Researcher: The target is bacterial ATP synthase subunit delta: MADSVYVRRYAQAVFRMALEQKELNVWQSDLRKIASMVRDESLFALLTNREVSFDEKTRVLTERLGEIHPMALKLVSMLVVRDRLGMIEDISEEYQQLLDNYRGVEGAEVADVTTAIPLDDEDRLKLAQRITDMVGKPIVLRAKVDPGIVGGIIIRIGDKLIDGSIRSKLAALRRELGGVGK

The starting binder is a nanobody: EVQLLESGGGLVQAGDSLRLSCAASGRSLDDYTIGWFRQAPGKEREFVAAISWLFGVTYYADSVKGRFTISRDNAKNTVYLQMNSLKPEDTAIYYCAAGEILVGDDTYRPSEYDYWGQGTQVTVSS

Where does it sit?

Modeller: On a helical surface. With each chain numbered sequentially, its CDR1 loop meets target Arg82 and Arg84, CDR2 covers a nonpolar patch around target Met17 and Met71, and CDR3 lies along target Tyr6 to Ala13. Every structure and every gain or loss in binding here is computed, not measured.

Researcher: Would p.Val103Ser be a step backward for this binder?

Modeller: Yes, predicted binding worsens. Val103 in CDR3 rests against target Gln12 and Ala13, and the mutant has no reliable pose. Serine probably gives up that nonpolar contact without offering enough in return.

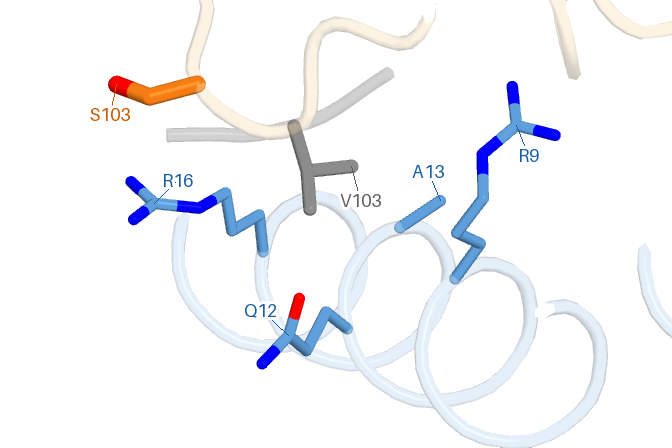
Position of p.Val103Ser near target Gln12 and Ala13, with the old side chain gray, the new one orange and target residues blue. Each close-up shows one of several predicted models, with close polar atoms joined by dashes; the text counts only contacts that most of the models share.

Researcher: Is p.Asp31Ala/p.Phe55Tyr/p.Ile101Leu/p.Val103Arg worth pursuing?

Modeller: No, it is predicted to bind far worse, with no dependable placement. Alanine cannot keep Asp31's salt bridges to target Arg82 and Arg84, and Tyr55 brings a hydroxyl to the nonpolar patch. Either could matter.

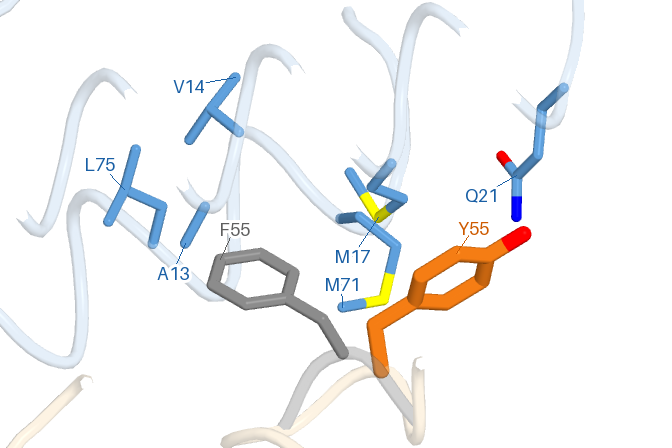
p.Phe55Tyr overlaid on the parent pose, near target Val14, Met17 and Met71.

Researcher: Verdict on p.Asp30His/p.Phe55Arg/p.Thr58Asn/p.Leu102Glu?

Modeller: Highly detrimental in the prediction, and the pose is uncertain. Asp30, Thr58 and Leu102 only graze the target, so suspicion falls on putting a charge where Phe55 covers target Ala13, Val14, Met17 and Met71.

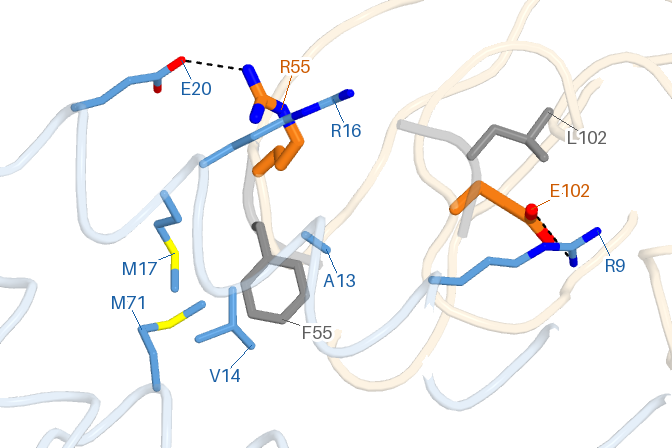
p.Phe55Arg and p.Leu102Glu, with target Arg9, Met17 and Met71.

Researcher: Would p.Ser28Asp/p.Phe55Leu/p.Ile101Asp/p.Val103Leu set us back?

Modeller: Yes, modelled binding falls steeply and no clear pose emerges. Leucine may fill less of the patch than Phe55, while aspartate replaces the hydrocarbon that Ile101 lays against target Arg9 and Tyr10.

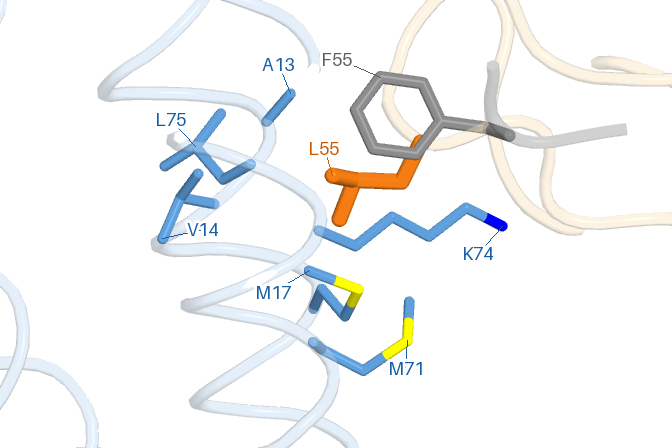
p.Phe55Leu beside target Val14, Met17 and Met71.

Researcher: Does p.Ser28Arg/p.Leu54Val/p.Leu102Phe merit pursuing?

Modeller: No, expected binding is much poorer, without a settled pose. Ser28 has a backbone hydrogen bond with target Arg82, which an arginine might repel. Valine may also fall short of Leu54's partners, target Met71 and Met78.

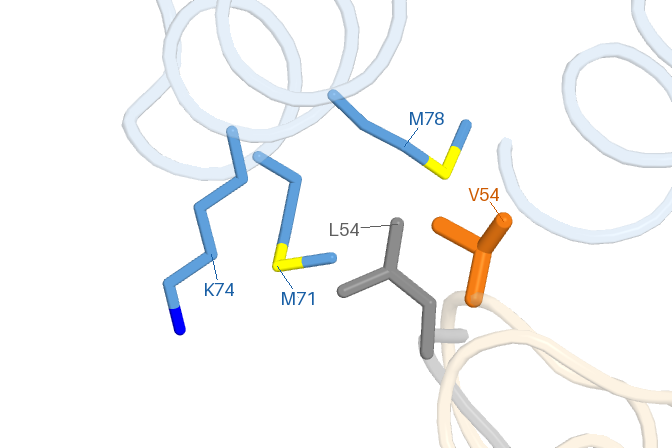
p.Leu54Val overlaid on the parent pose, near target Met71 and Met78.

Researcher: Verdict on p.Ser28Gly/p.Asp31His/p.Phe55Arg/p.Ile101Arg?

Modeller: Very harmful, as computed, with no trustworthy pose. Losing the acid at 31 and adding arginines plausibly clashes with this arginine-rich site, and Phe55's ring goes too.

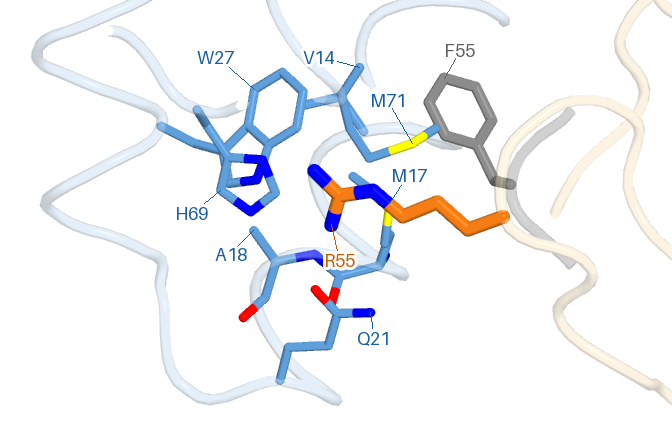
p.Phe55Arg overlaid on the parent pose, near target Val14, Met17 and Met71.

Researcher: Would p.Glu112Leu be a step backward?

Modeller: Yes, a large predicted one, leaving the pose unresolved. Glu112 in CDR3 forms a salt bridge with target Arg9, which leucine cannot do. As the mutation comes alone, that pairing probably helps anchor the parent sequence.

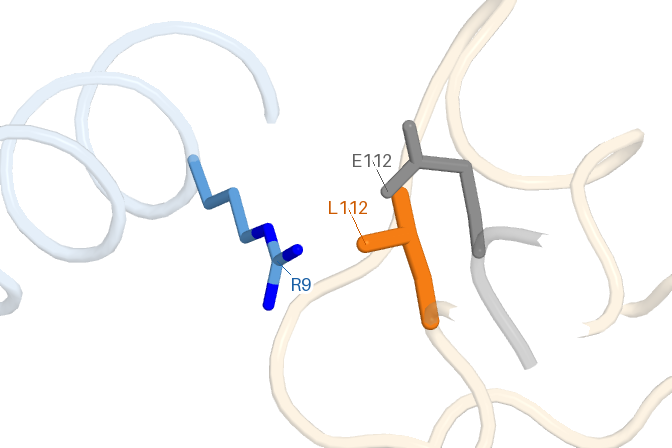
p.Glu112Leu beside target Arg9.

Researcher: Is p.Asp30Ser/p.Asp31Asn/p.Tyr59Thr worth following up?

Modeller: No, it is modelled as far weaker and cannot be placed reliably. CDR1 loses its negative charges near target Arg82 and Arg84, and threonine may not reach target Arg16 as Tyr59 does.

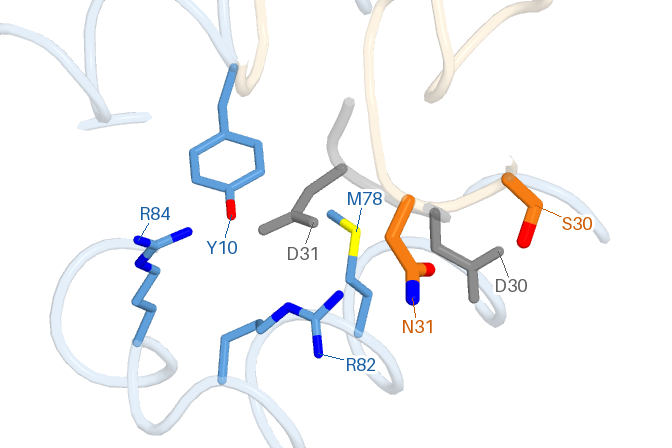
p.Asp30Ser and p.Asp31Asn overlaid on the parent pose, near target Arg82 and Arg84.

Researcher: Verdict on p.Thr58Pro/p.Ile101Thr/p.Asp105Pro/p.Asp106Glu?

Modeller: Beneficial, by prediction, so this becomes the parent sequence. Where Ile101 lay against target Arg9 and Tyr10, Thr101 touches Tyr6 and Arg9 and adds a hydrogen bond to Arg9, as its hydroxyl allows. The longer acid at 106 switches its salt bridge from target Arg8 to Arg9. Pro58 has no lasting contact, and Pro105 just brushes target Arg16.

The pose also shifts. Binder Asp31 gains a hydrogen bond to target Tyr6, and binder Trp53 meets target Arg9, while binder Leu54 leaves target Met71 and binder Phe55 leaves target Ala13. No single mutation can take the credit.

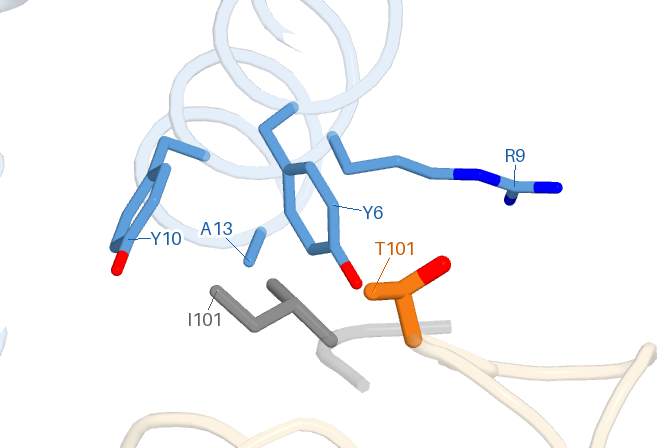
p.Ile101Thr with target Tyr6, Arg9 and Tyr10.

Researcher: Would p.Asp31Asn/p.Phe55Trp/p.Tyr59Asn/p.Glu100Ser lose ground?

Modeller: Yes, predicted binding drops sharply, with no convincing pose. Asn31 cannot form salt bridges, and serine may be too short for Glu100's hydrogen bond to target Tyr6. Tryptophan could also crowd Phe55's place among target Val14, Met17, Met71 and Leu75.

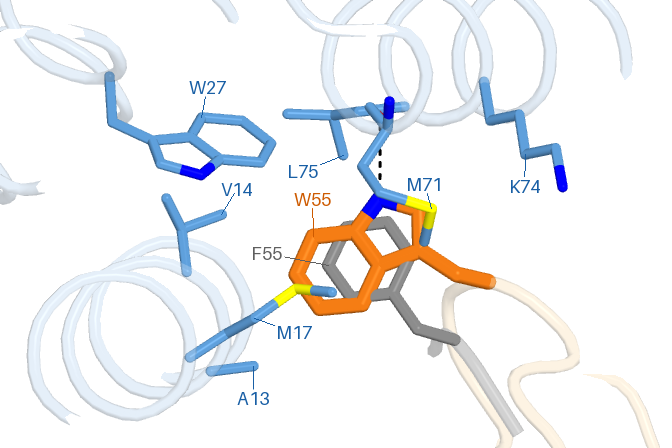
p.Phe55Trp among target Val14, Met17, Met71 and Leu75.

Researcher: Is p.Asp31Tyr/p.Trp53Tyr/p.Tyr59Asp worth pursuing?

Modeller: No, computed binding is far worse and the placement doubtful. Position 31 again loses its charge, and tyrosine offers a smaller face than Trp53 to target Arg9, Tyr10 and Ala13.

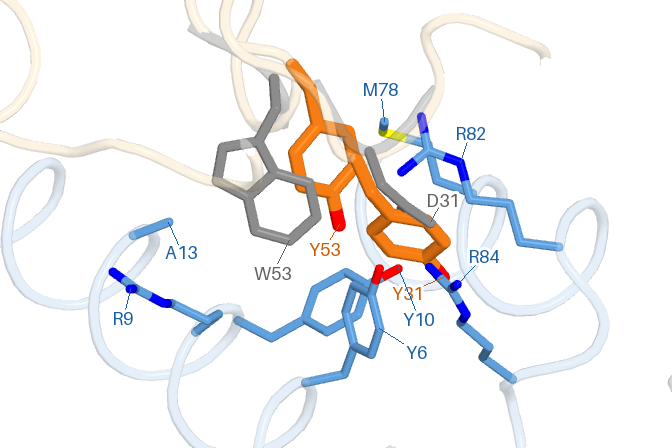
p.Asp31Tyr and p.Trp53Tyr overlaid on the parent pose, near target Tyr6, Arg9 and Arg84.

Researcher: Verdict on p.Leu54Trp/p.Phe55Tyr/p.Thr101Asn/p.Glu106Asp?

Modeller: Strongly detrimental in the model, with no firm pose. Leu54 nestles against target Tyr10, Ala13, Leu75 and Met78, where tryptophan may not fit. The changes at 101 and 106 could also disturb the bonds to target Arg9.

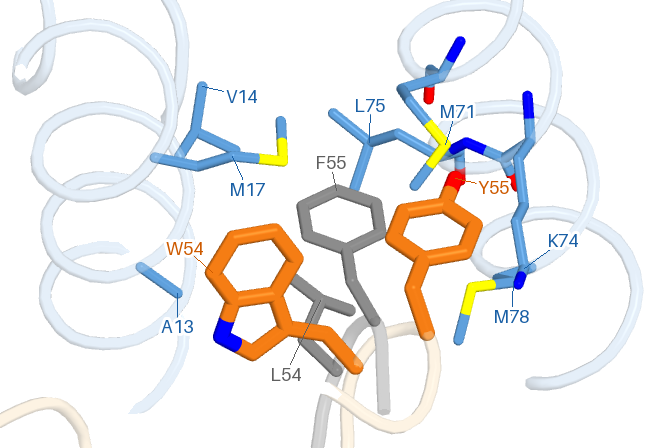
p.Leu54Trp and p.Phe55Tyr overlaid on the parent pose, near target Met17, Leu75 and Met78.

Researcher: Would p.Asp30Gln/p.Thr101Gln/p.Pro105Leu be a step backward?

Modeller: Yes, expected binding is much weaker and the pose unclear. Glutamine may be too long for Thr101's spot against target Tyr6 and Arg9. Asp30's hydrogen bond to target Arg82 uses the backbone, though its charge may still help.

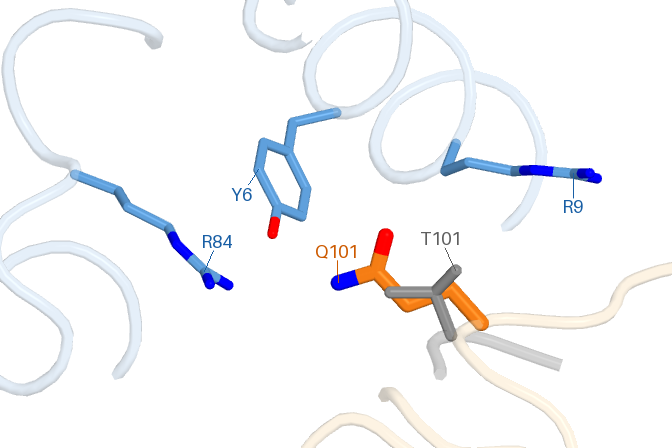
p.Thr101Gln near target Tyr6 and Arg9.

Researcher: Is p.Ser52Asp/p.Val103Asp/p.Arg109Asp one to pursue?

Modeller: Yes, it is predicted to bind better and becomes the parent sequence. Val103 simply touched target Ala13, whereas Asp103 hydrogen bonds to its backbone and forms a salt bridge with target Arg16, which the earlier serine could not. Positions 52 and 109 make no steady contact before or after, but extra negative charge may suit this basic site, so the credit could be shared.

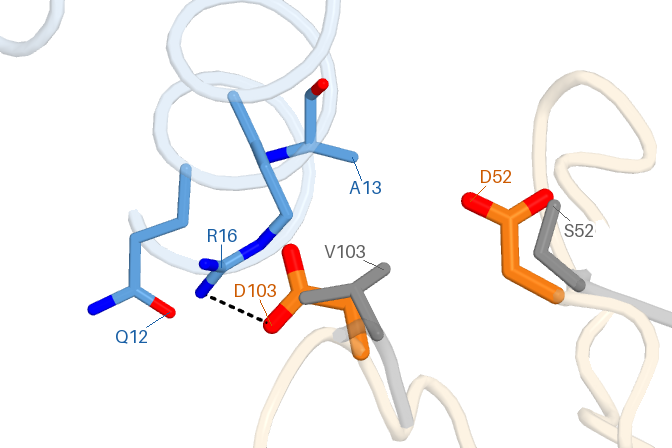
p.Val103Asp and p.Ser52Asp, with target Ala13 and Arg16.

Researcher: Verdict on p.Leu54Ile/p.Glu100Asp/p.Asp103Asn/p.Pro105Ser?

Modeller: Very detrimental, the prediction says, conservative as these mostly look. Ile54 keeps target Tyr10 and Ala13 but loses Leu75 and Met78. The shorter Asp100 loses the hydrogen bond to target Tyr6. Asn103 still hydrogen bonds to target Arg16, but without a salt bridge, and Ser105 drops a faint contact there. These losses probably add up.

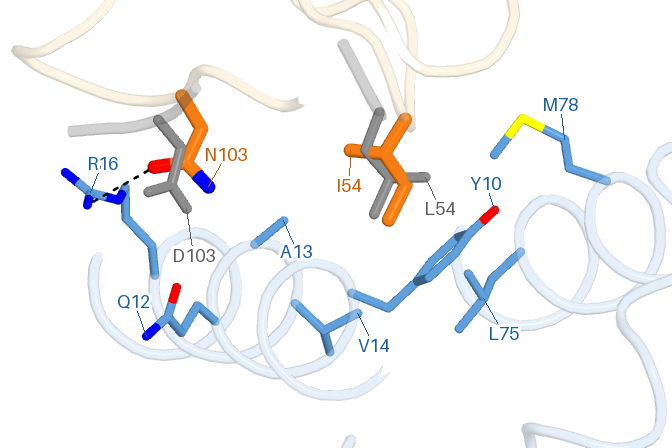
p.Leu54Ile and p.Asp103Asn, with target Arg16, Leu75 and Met78.

Researcher: Would p.Leu54Arg/p.Val57Ile/p.Asp103Leu move us backward?

Modeller: Yes, far backward in modelled binding, with no credible pose. Arg54 brings charge to a nonpolar contact, and Leu103 cannot pair with target Arg16. Val57 has no steady contact to lose.

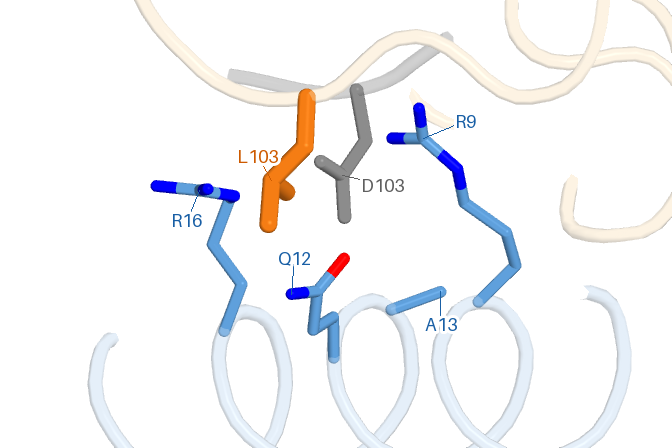
p.Asp103Leu overlaid on the parent pose, near target Ala13 and Arg16.

Researcher: Is p.Thr107Val worth pursuing?

Modeller: Yes, predicted binding improves, and the mutation is kept. Neither threonine nor valine at this CDR3 position steadily touches the target, although binder Asp103 now sits against target Ala13. Swapping a hydroxyl for a methyl may adjust the loop, but the contacts do not really explain the gain.

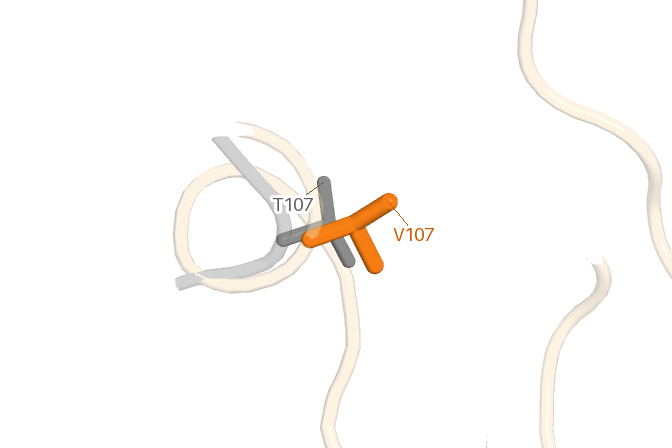
p.Thr107Val, with no target residue close enough to draw.

Researcher: Which design comes out best?

Modeller: That last mutant, p.Ser52Asp/p.Thr58Pro/p.Ile101Thr/p.Val103Asp/p.Asp105Pro/p.Asp106Glu/p.Thr107Val/p.Arg109Asp. It is predicted to bind far better than the start, with a confidently modelled interface.

Its sequence is: EVQLLESGGGLVQAGDSLRLSCAASGRSLDDYTIGWFRQAPGKEREFVAAIDWLFGVPYYADSVKGRFTISRDNAKNTVYLQMNSLKPEDTAIYYCAAGETLDGPEVYDPSEYDYWGQGTQVTVSS

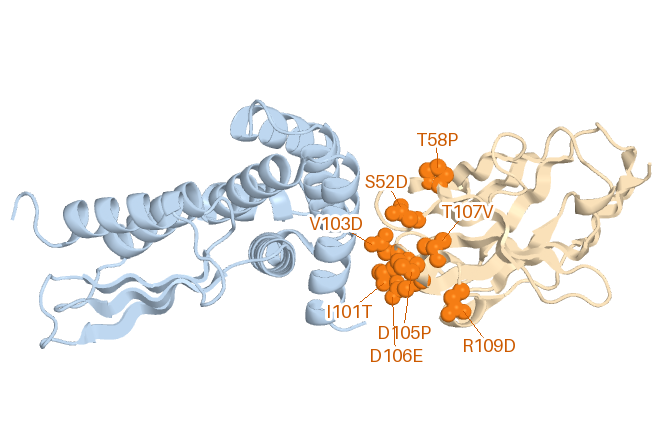
The final complex, target pale blue and binder pale orange, with side chains that differ from the start as orange spheres.

Researcher: So what does this target want from a binder?

Modeller: The predictions favor a nonpolar CDR2 flanked by acids. Binder Trp53 covers target Arg9 and Tyr10, while binder Leu54 and Phe55 fill the patch that includes target Val14, Met17, Met71, Leu75 and Met78. Around them, binder Asp31 pairs with target Arg82 and Arg84, Asp103 with target Arg16, and Glu106 with target Arg9. Hydrogen bonds call for a long acid at 100, reaching target Tyr6, and a small hydroxyl side chain at 101, meeting target Arg9.

They disfavor adding positive charge, removing those acids, or changing the size, shape or polarity of positions 53 to 55, though that evidence comes from combined mutations. Tested alone in the starting design, serine at 103 and leucine at 112 are both predicted to weaken binding, so avoid giving up a nonpolar contact or salt bridge without a replacement.